Designing a minibinder against 11730_t:CDS:1 from Gigasporaceae

The chemical problem at this site is that its hydrophobic side chains sit among many charged ones, on a mostly helical surface with an acidic loop alongside. A binder has to cover the nonpolar part without stranding nearby charges away from water.

The target, 11730_t:CDS:1, possibly one domain of a larger protein: MRRPLDPVWEHFATTALKSPGHFSAVCKYCNTQFSHGRPNELEVHLAKECEGESIDDEIRSKYFEIAVQRQLSKEKTSSKN

The starting binder, 89 residues long: SEERIEKYRKIKNFALQFLERMKKRSELPEIIDQLIEALKNGNLRAAKRAIKELKNSDNPSLARFAKFVEENGLLELFAFVAAALAAQQ

A model of the two together, with the target as the first chain:
């Protein structure tokens, strides 16, 4: 079974899907289920959507930064214009 | 360009939703509300004041957020978006 590479996956219980490199996920803090987990979706979930009482505000802040940096890095990598 | 404006608008909305979530358990809800209102209104001066207060607070998660926002120039980007959207009306 291939492990997800992004650090965000540490916060989710994962199950490999039939497609290689694809996983379902269940949030460890609020039990929200993602039938096809994507790192950017999971980061956004932790930052602004997760209602789990056990989620640490440090985790929200970390994934807010990661998610915003992904968006800013796309701009630095010049798109075809 | 319109693509960049829309991208920054999405980042601003994401930050607003993050702040609403952080506010629910925060010991600093008034400062967070001040920042939210400043971002919605495009009031850069008020946003900078709120960020300074969060950066100097005893709450490490909010201070980390404030430092990140300041270091990446996000307040200026959000003010630019607000001005650009207002000009389209």
């Amino acid at each position: 079974m291939r492990r997800p590479l992004d650090p965000v996956w540490e916060h989710f219980a994962t199950t490999a899907l039939k497609s290689p490199g694809h996983f379902s996920a269940v949030c460890k803090y609020c039990n929200t289920q993602f039938s096809h987990g994507r790192p950017n979706e999971l980061e956004v979930h932790l930052a602004k959507e997760c209602e789990g009482e056990s989620i640490d505000d440090e985790i929200r802040s970390k994934y807010f930064e990661i998610a915003v940096q992904r968006q800013l890095s796309k701009e630095k990598t010049s798109s075809k214009n | 360009s319109e693509e960049r404006i829309e991208k920054y608008r999405k980042i601003k909305n994401f930050a607003l939703q993050f702040l609403e979530r952080m506010k629910k358990r925060s010991e600093l809800p008034e400062i967070i509300d001040q920042l939210i209102e400043a971002l919605k209104n495009g009031n850069l001066r008020a946003a900078k004041r709120a960020i300074k207060e969060l950066k100097n607070s005893d709450n490490p998660s909010l201070a980390r957020f404030a430092k990140f926002v300041e270091e990446n120039g996000l307040l200026e980007l959000f003010a630019f978006v607000a001005a650009a959207l207002a000009a389209q009306q």

All structures and effects here come from a structural model, so they are plausible predictions that nobody has measured. Each design is compared with the parent sequence, meaning the best one so far. Replacements are always in the binder, which meets the target mainly through helices 1 and 4.

Design 1. Introducing R21I is predicted to leave binding about where it was. In helix 1, R21 forms a salt bridge with target E51 and hydrogen-bonds to the backbone of target K48, but it also lies near the like charge of target R60. Isoleucine gives up the polar contacts and rests against target K48, E49 and R60. Binder K24 takes over the E51 bridge, which may explain the even trade. The parent sequence stays.

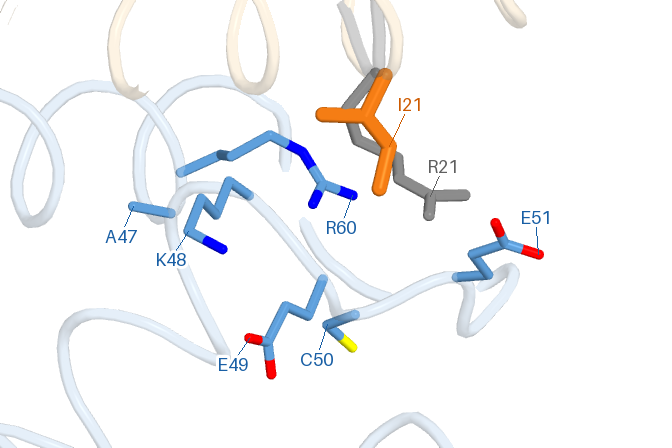
R21I near target K48, E49, E51 and R60, with the old side chain gray, the new one orange and target residues blue. Here and below, any dashes link polar atoms that lie close in one sampled model; the text follows the consensus of the predictions, so the two can differ.

Design 2. Probably, I11W leaves the binder holding the target less tightly, going by the model. I11, in helix 1, fits against target V68 and Q71. Tryptophan loses V68 and lies along Q71, L72 and E75 instead, while the salt bridge to target E75 passes from binder R4 to K7. The ring seems too bulky for the spot that isoleucine fills, and it is not kept.

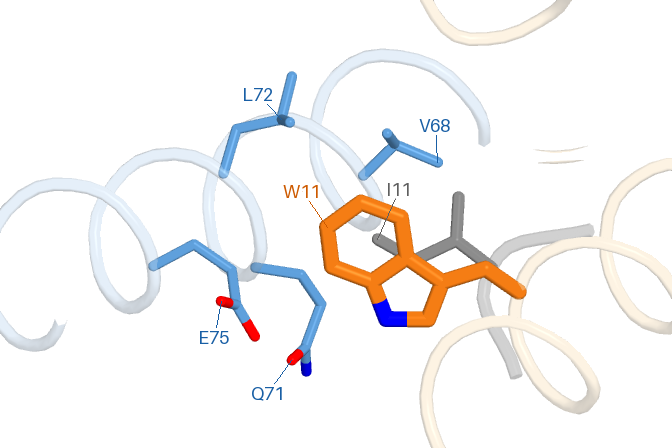
I11W beside target V68, Q71, L72 and E75.

Design 3. Here is the call for R4K+R21Q: predicted binding is flat. Near the start of helix 1, lysine still touches target E75 but lacks the salt bridge that R4 makes. Q21 keeps the hydrogen bond to the target K48 backbone, and binder K24 again picks up target E51. Neither arginine looks essential, and the parent sequence is unchanged.

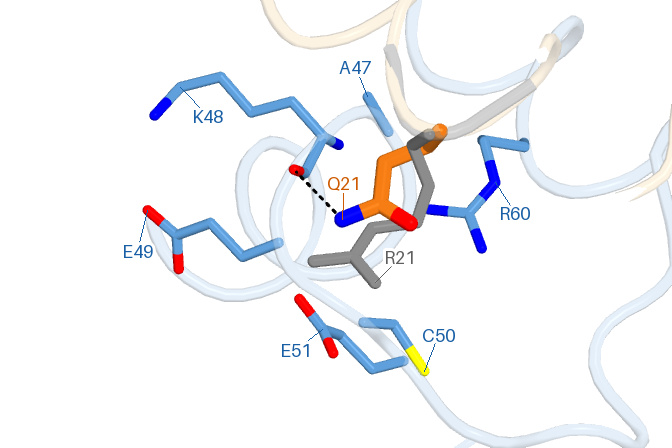
R21Q with target K48, E51 and R60.

Design 4. Introducing R21W is expected to lower binding sharply. Tryptophan leaves target K48 and E51 for D57 and R60, and no new bridge to E51 appears. Binder M22 also loses target R60, and binder R25 loses its bond to the target E53 backbone. Since isoleucine and glutamine are tolerated here, the likely trouble is a large ring disturbing its neighbors. The replacement is dropped.

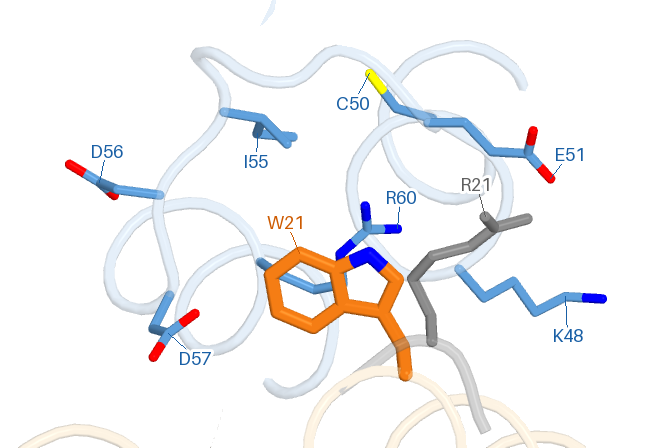
R21W among target K48, E51, D57 and R60.

Design 5. Probably, F18Y+M22N leaves the binder with a far weaker predicted grip. Both positions are in helix 1. Tyrosine touches the same target residues as F18, namely R60, S61 and F64, but brings a hydroxyl that may be costly to bury. Asparagine, shorter and more polar than methionine, hardly reaches target D57 and R60. Either change could be responsible, and neither is kept.

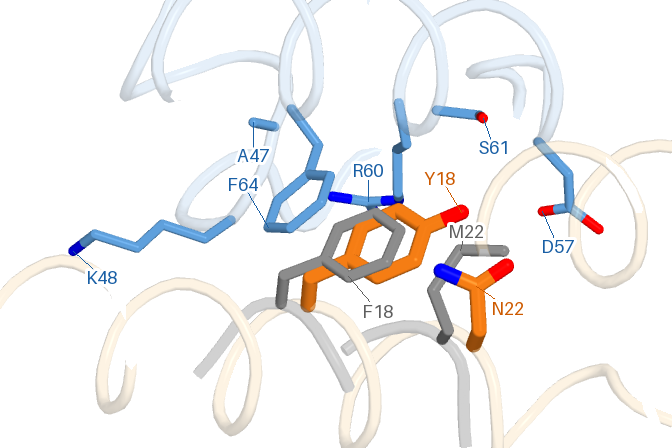
F18Y+M22N with target D57, R60, S61 and F64.

Design 6. Here is the call for F18L+F68P: computed binding is far down. L18 keeps target R60 and F64 but loses target S61. In helix 4, binder F68 spreads across target F64, E65, V68 and Q69, whereas proline reaches only E65. Proline also lacks the backbone NH needed for helical hydrogen bonding, so it may distort the helix as well as uncover the hydrophobic patch. The pair is discarded.

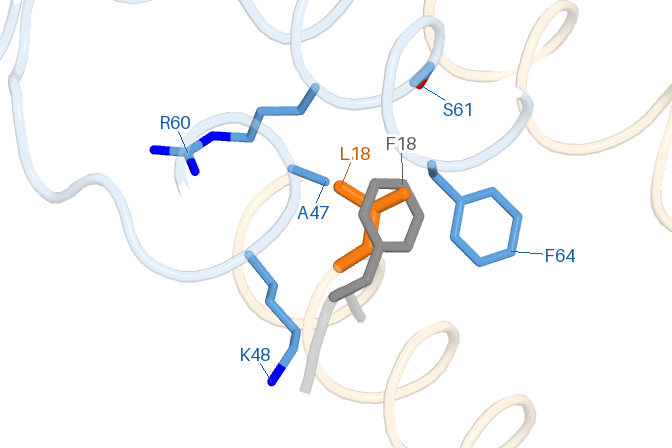
F18L next to target R60, S61 and F64.

Design 7. Introducing M22Q+N72D is predicted to lower binding a great deal. Q22 only grazes target D57, R60 and S61, where methionine lies snugly on the first two. In helix 4, D72 gives up asparagine's hydrogen bond to target Q69 and most of its contact with target L72. That bond also vanishes in designs 1 and 3 with no net cost, so I suspect the lost methionine packing or the new negative charge, though this pair cannot separate them. The parent sequence stands.

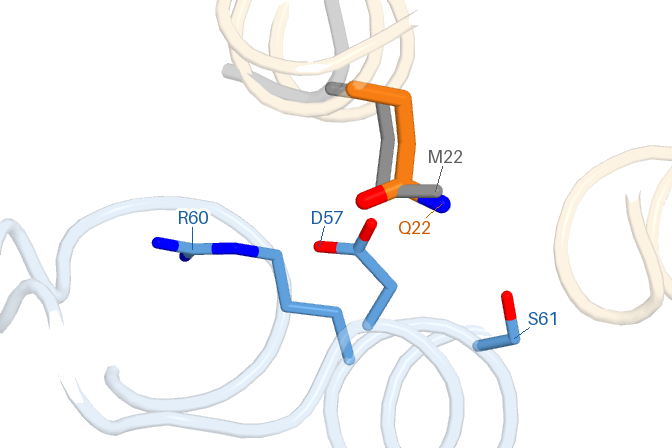
M22Q facing target D57, R60 and S61.

Design 8. Probably, S61K leaves the binder less tightly attached in the model. Binder S61, in helix 4, sits against target D57 and hydrogen-bonds to the target E58 backbone. Lysine gains a salt bridge with target D56, but the position's hydrogen bonds go, and binder R64 stops packing against target E65. A long side chain may fit poorly where the helices come this close, even with a complementary charge. It is not carried forward.

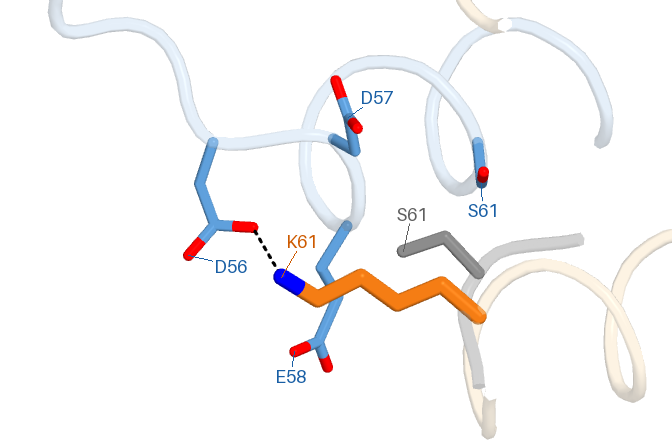
S61K near target D56, D57, E58 and S61.

Design 9. Here is the call for K7G+F65Y: predicted binding is down. Glycine in helix 1 removes most of K7's contact with target Q71, and nearby binder R4 and Y8 lose their polar bonds to target E75. In helix 4, Y65 meets target F64 just as phenylalanine does. A looser end of helix 1 could explain the drop, but so could a hydroxyl beside the hydrophobic patch. Both replacements are set aside.

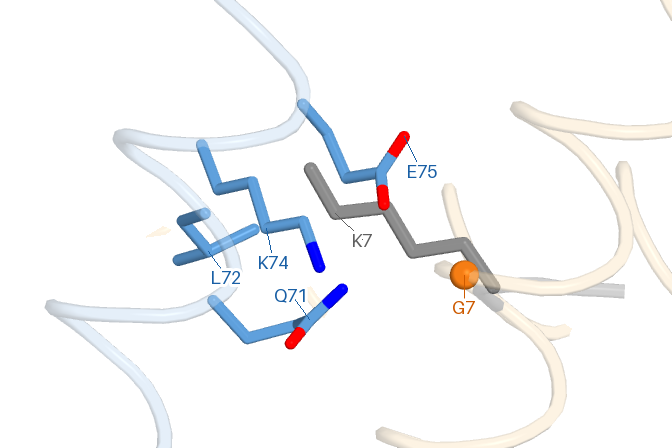
K7G beside target Q71, K74 and E75.

Design 10. Introducing F18L alone is expected to lower binding. Leucine again loses target S61, and the neighbors suffer too: binder F14 loses target V68, M22 loses target R60, and R25 loses its salt bridge with target D57. The phenyl ring appears to seat this whole stretch of helix 1, so it stays. The drop is smaller than in design 6, which suggests that F68P does additional harm there.

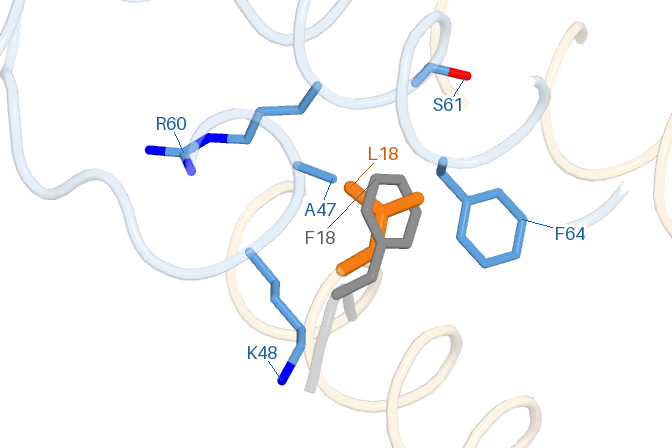
F18L with target A47, K48, R60, S61 and F64.

Design 11. Probably, A15M leaves the binder holding on about as tightly as before, according to the model. Alanine in helix 1 already touches target F64, and methionine finds no further partner. There seems to be room for a longer side chain but no reward for it, so A15 remains.

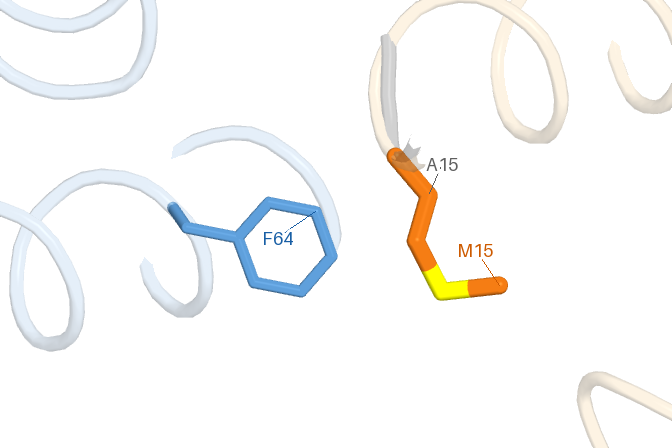
A15M against target F64.

Design 12. Here is the call for R25I+N72Q: modelled binding is sharply down. R25, in helix 1, forms a salt bridge with target D57 and hydrogen-bonds to the backbone of target E53 and I55. Isoleucine can do neither and merely touches D57. Q72 keeps target L72 but loses the apparently dispensable bond to target Q69. The arginine's hold on the acidic loop is the likelier loss, although it is not tested alone. Neither replacement is kept.

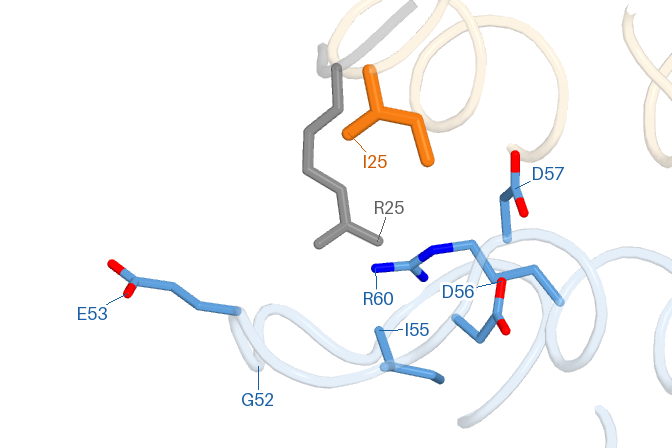
R25I near target E53, I55, D57 and R60.

Design 13. Introducing Q17G is predicted to raise binding. Q17, in helix 1, lies against target K48 and hydrogen-bonds to it, while glycine scarcely touches it. The bond from binder N72 to target Q69 goes as well. The contacts do not explain the gain, particularly as glycine usually destabilizes a helix. This design becomes the parent sequence.

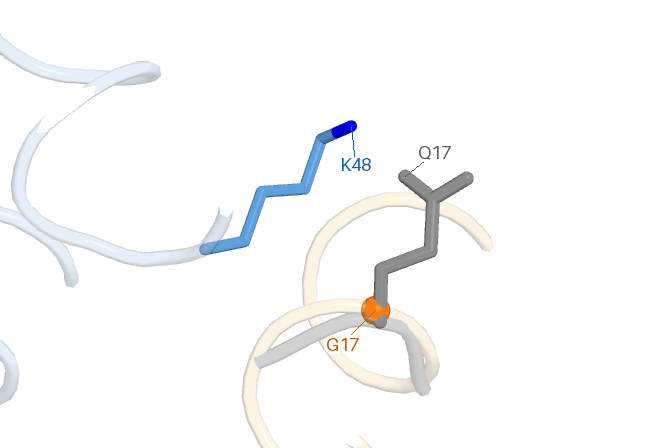
Q17G beside target K48.

Design 14. Probably, F14L+S61A leaves the binder gripping more tightly than the Q17G parent sequence, as modelled. In helix 1, leucine keeps phenylalanine's contacts with target V44, K48, F64, A67 and V68, losing only A47. A61 stays against target D57 without serine's hydrogen bonds. Elsewhere, binder K10 reaches target Q71, R25 adds a bond to the target G52 backbone, and R21 moves away from the charge of target R60. Smaller side chains may let the helices settle better, but neither replacement can be credited alone. Both join the parent sequence.

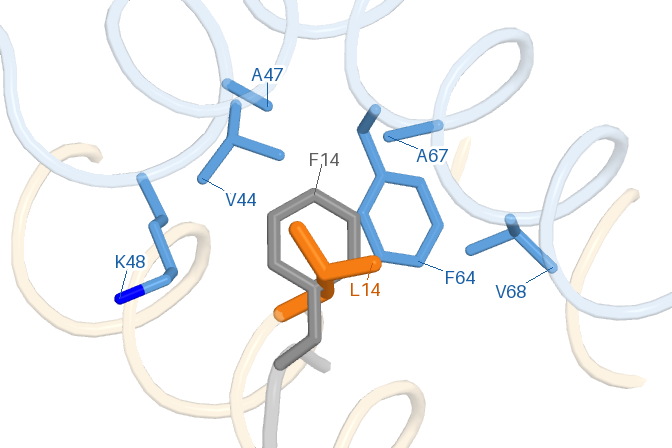
F14L among target V44, A47, K48, F64, A67 and V68.

Design 15. Here is the call for K10R+N59H: expected binding is flat. R10, in helix 1, adds a hydrogen bond to target Q71 but, like lysine, sits near the positive target K74. In a binder loop, H59 keeps asparagine's hydrogen bond to target D57 and adds some packing. These peripheral additions probably count for little in competition with water, and they are not kept.

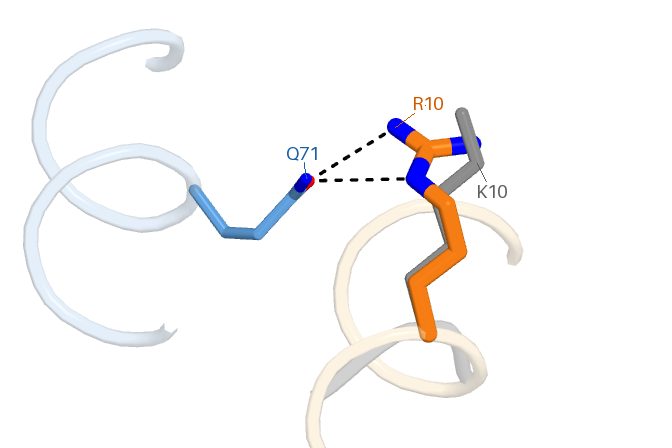
K10R next to target Q71.

Design 16. Introducing E20R+Q88A is predicted to leave binding essentially intact. Position 20 in helix 1 and position 88 in helix 5 make no lasting contact with the target before or after, which fits even a charge reversal having little effect. The parent sequence is retained.

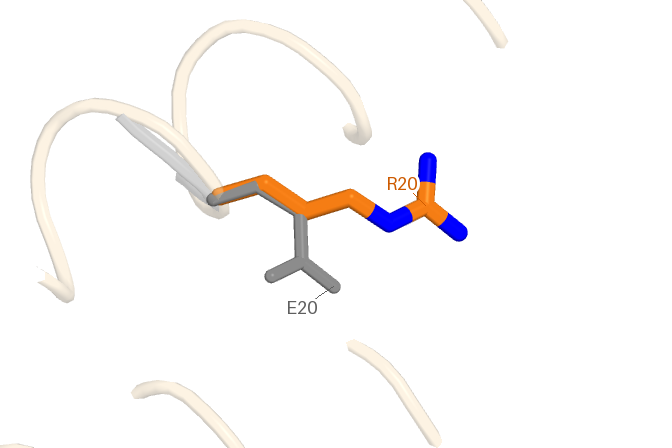
E20R, with no target residue close enough to be drawn.

The best design overall is design 14, carrying F14L+Q17G+S61A: SEERIEKYRKIKNLALGFLERMKKRSELPEIIDQLIEALKNGNLRAAKRAIKELKNSDNPALARFAKFVEENGLLELFAFVAAALAAQQ

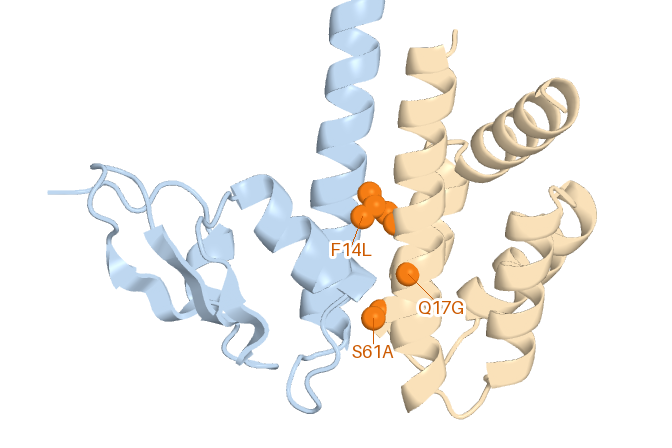
The final complex, with the target pale blue, the binder pale orange and side chains that differ from the start as orange spheres.

This design is predicted to bind better than the start, and its modelled interface is confident. The predictions favor covering target F64 and V68 with well-fitted hydrophobic side chains: isoleucine at binder position 11, leucine at 14, and phenylalanine at 18, 65 and 68. Toward the acidic loop, they favor methionine at 22 against target D57 and R60, and arginine at 25 to pair with D57 and the loop backbone. Support for 14, 22, 25, 65 and 68 comes only from paired replacements.

Small residues are favored at binder positions 17 and 61, with glycine and alanine in the best design. Positions 4, 10, 15, 20, 59 and 88 tolerate the replacements tried, and 21 accepts isoleucine or glutamine, with binder K24 then pairing with target E51. The predictions argue against tryptophan at 11 or 21, leucine at 18 and lysine at 61, and less directly against polar residues at 22, glycine at 7 and proline at 68. In this model, a good fit seems to matter more than an extra hydrogen bond or salt bridge at the rim.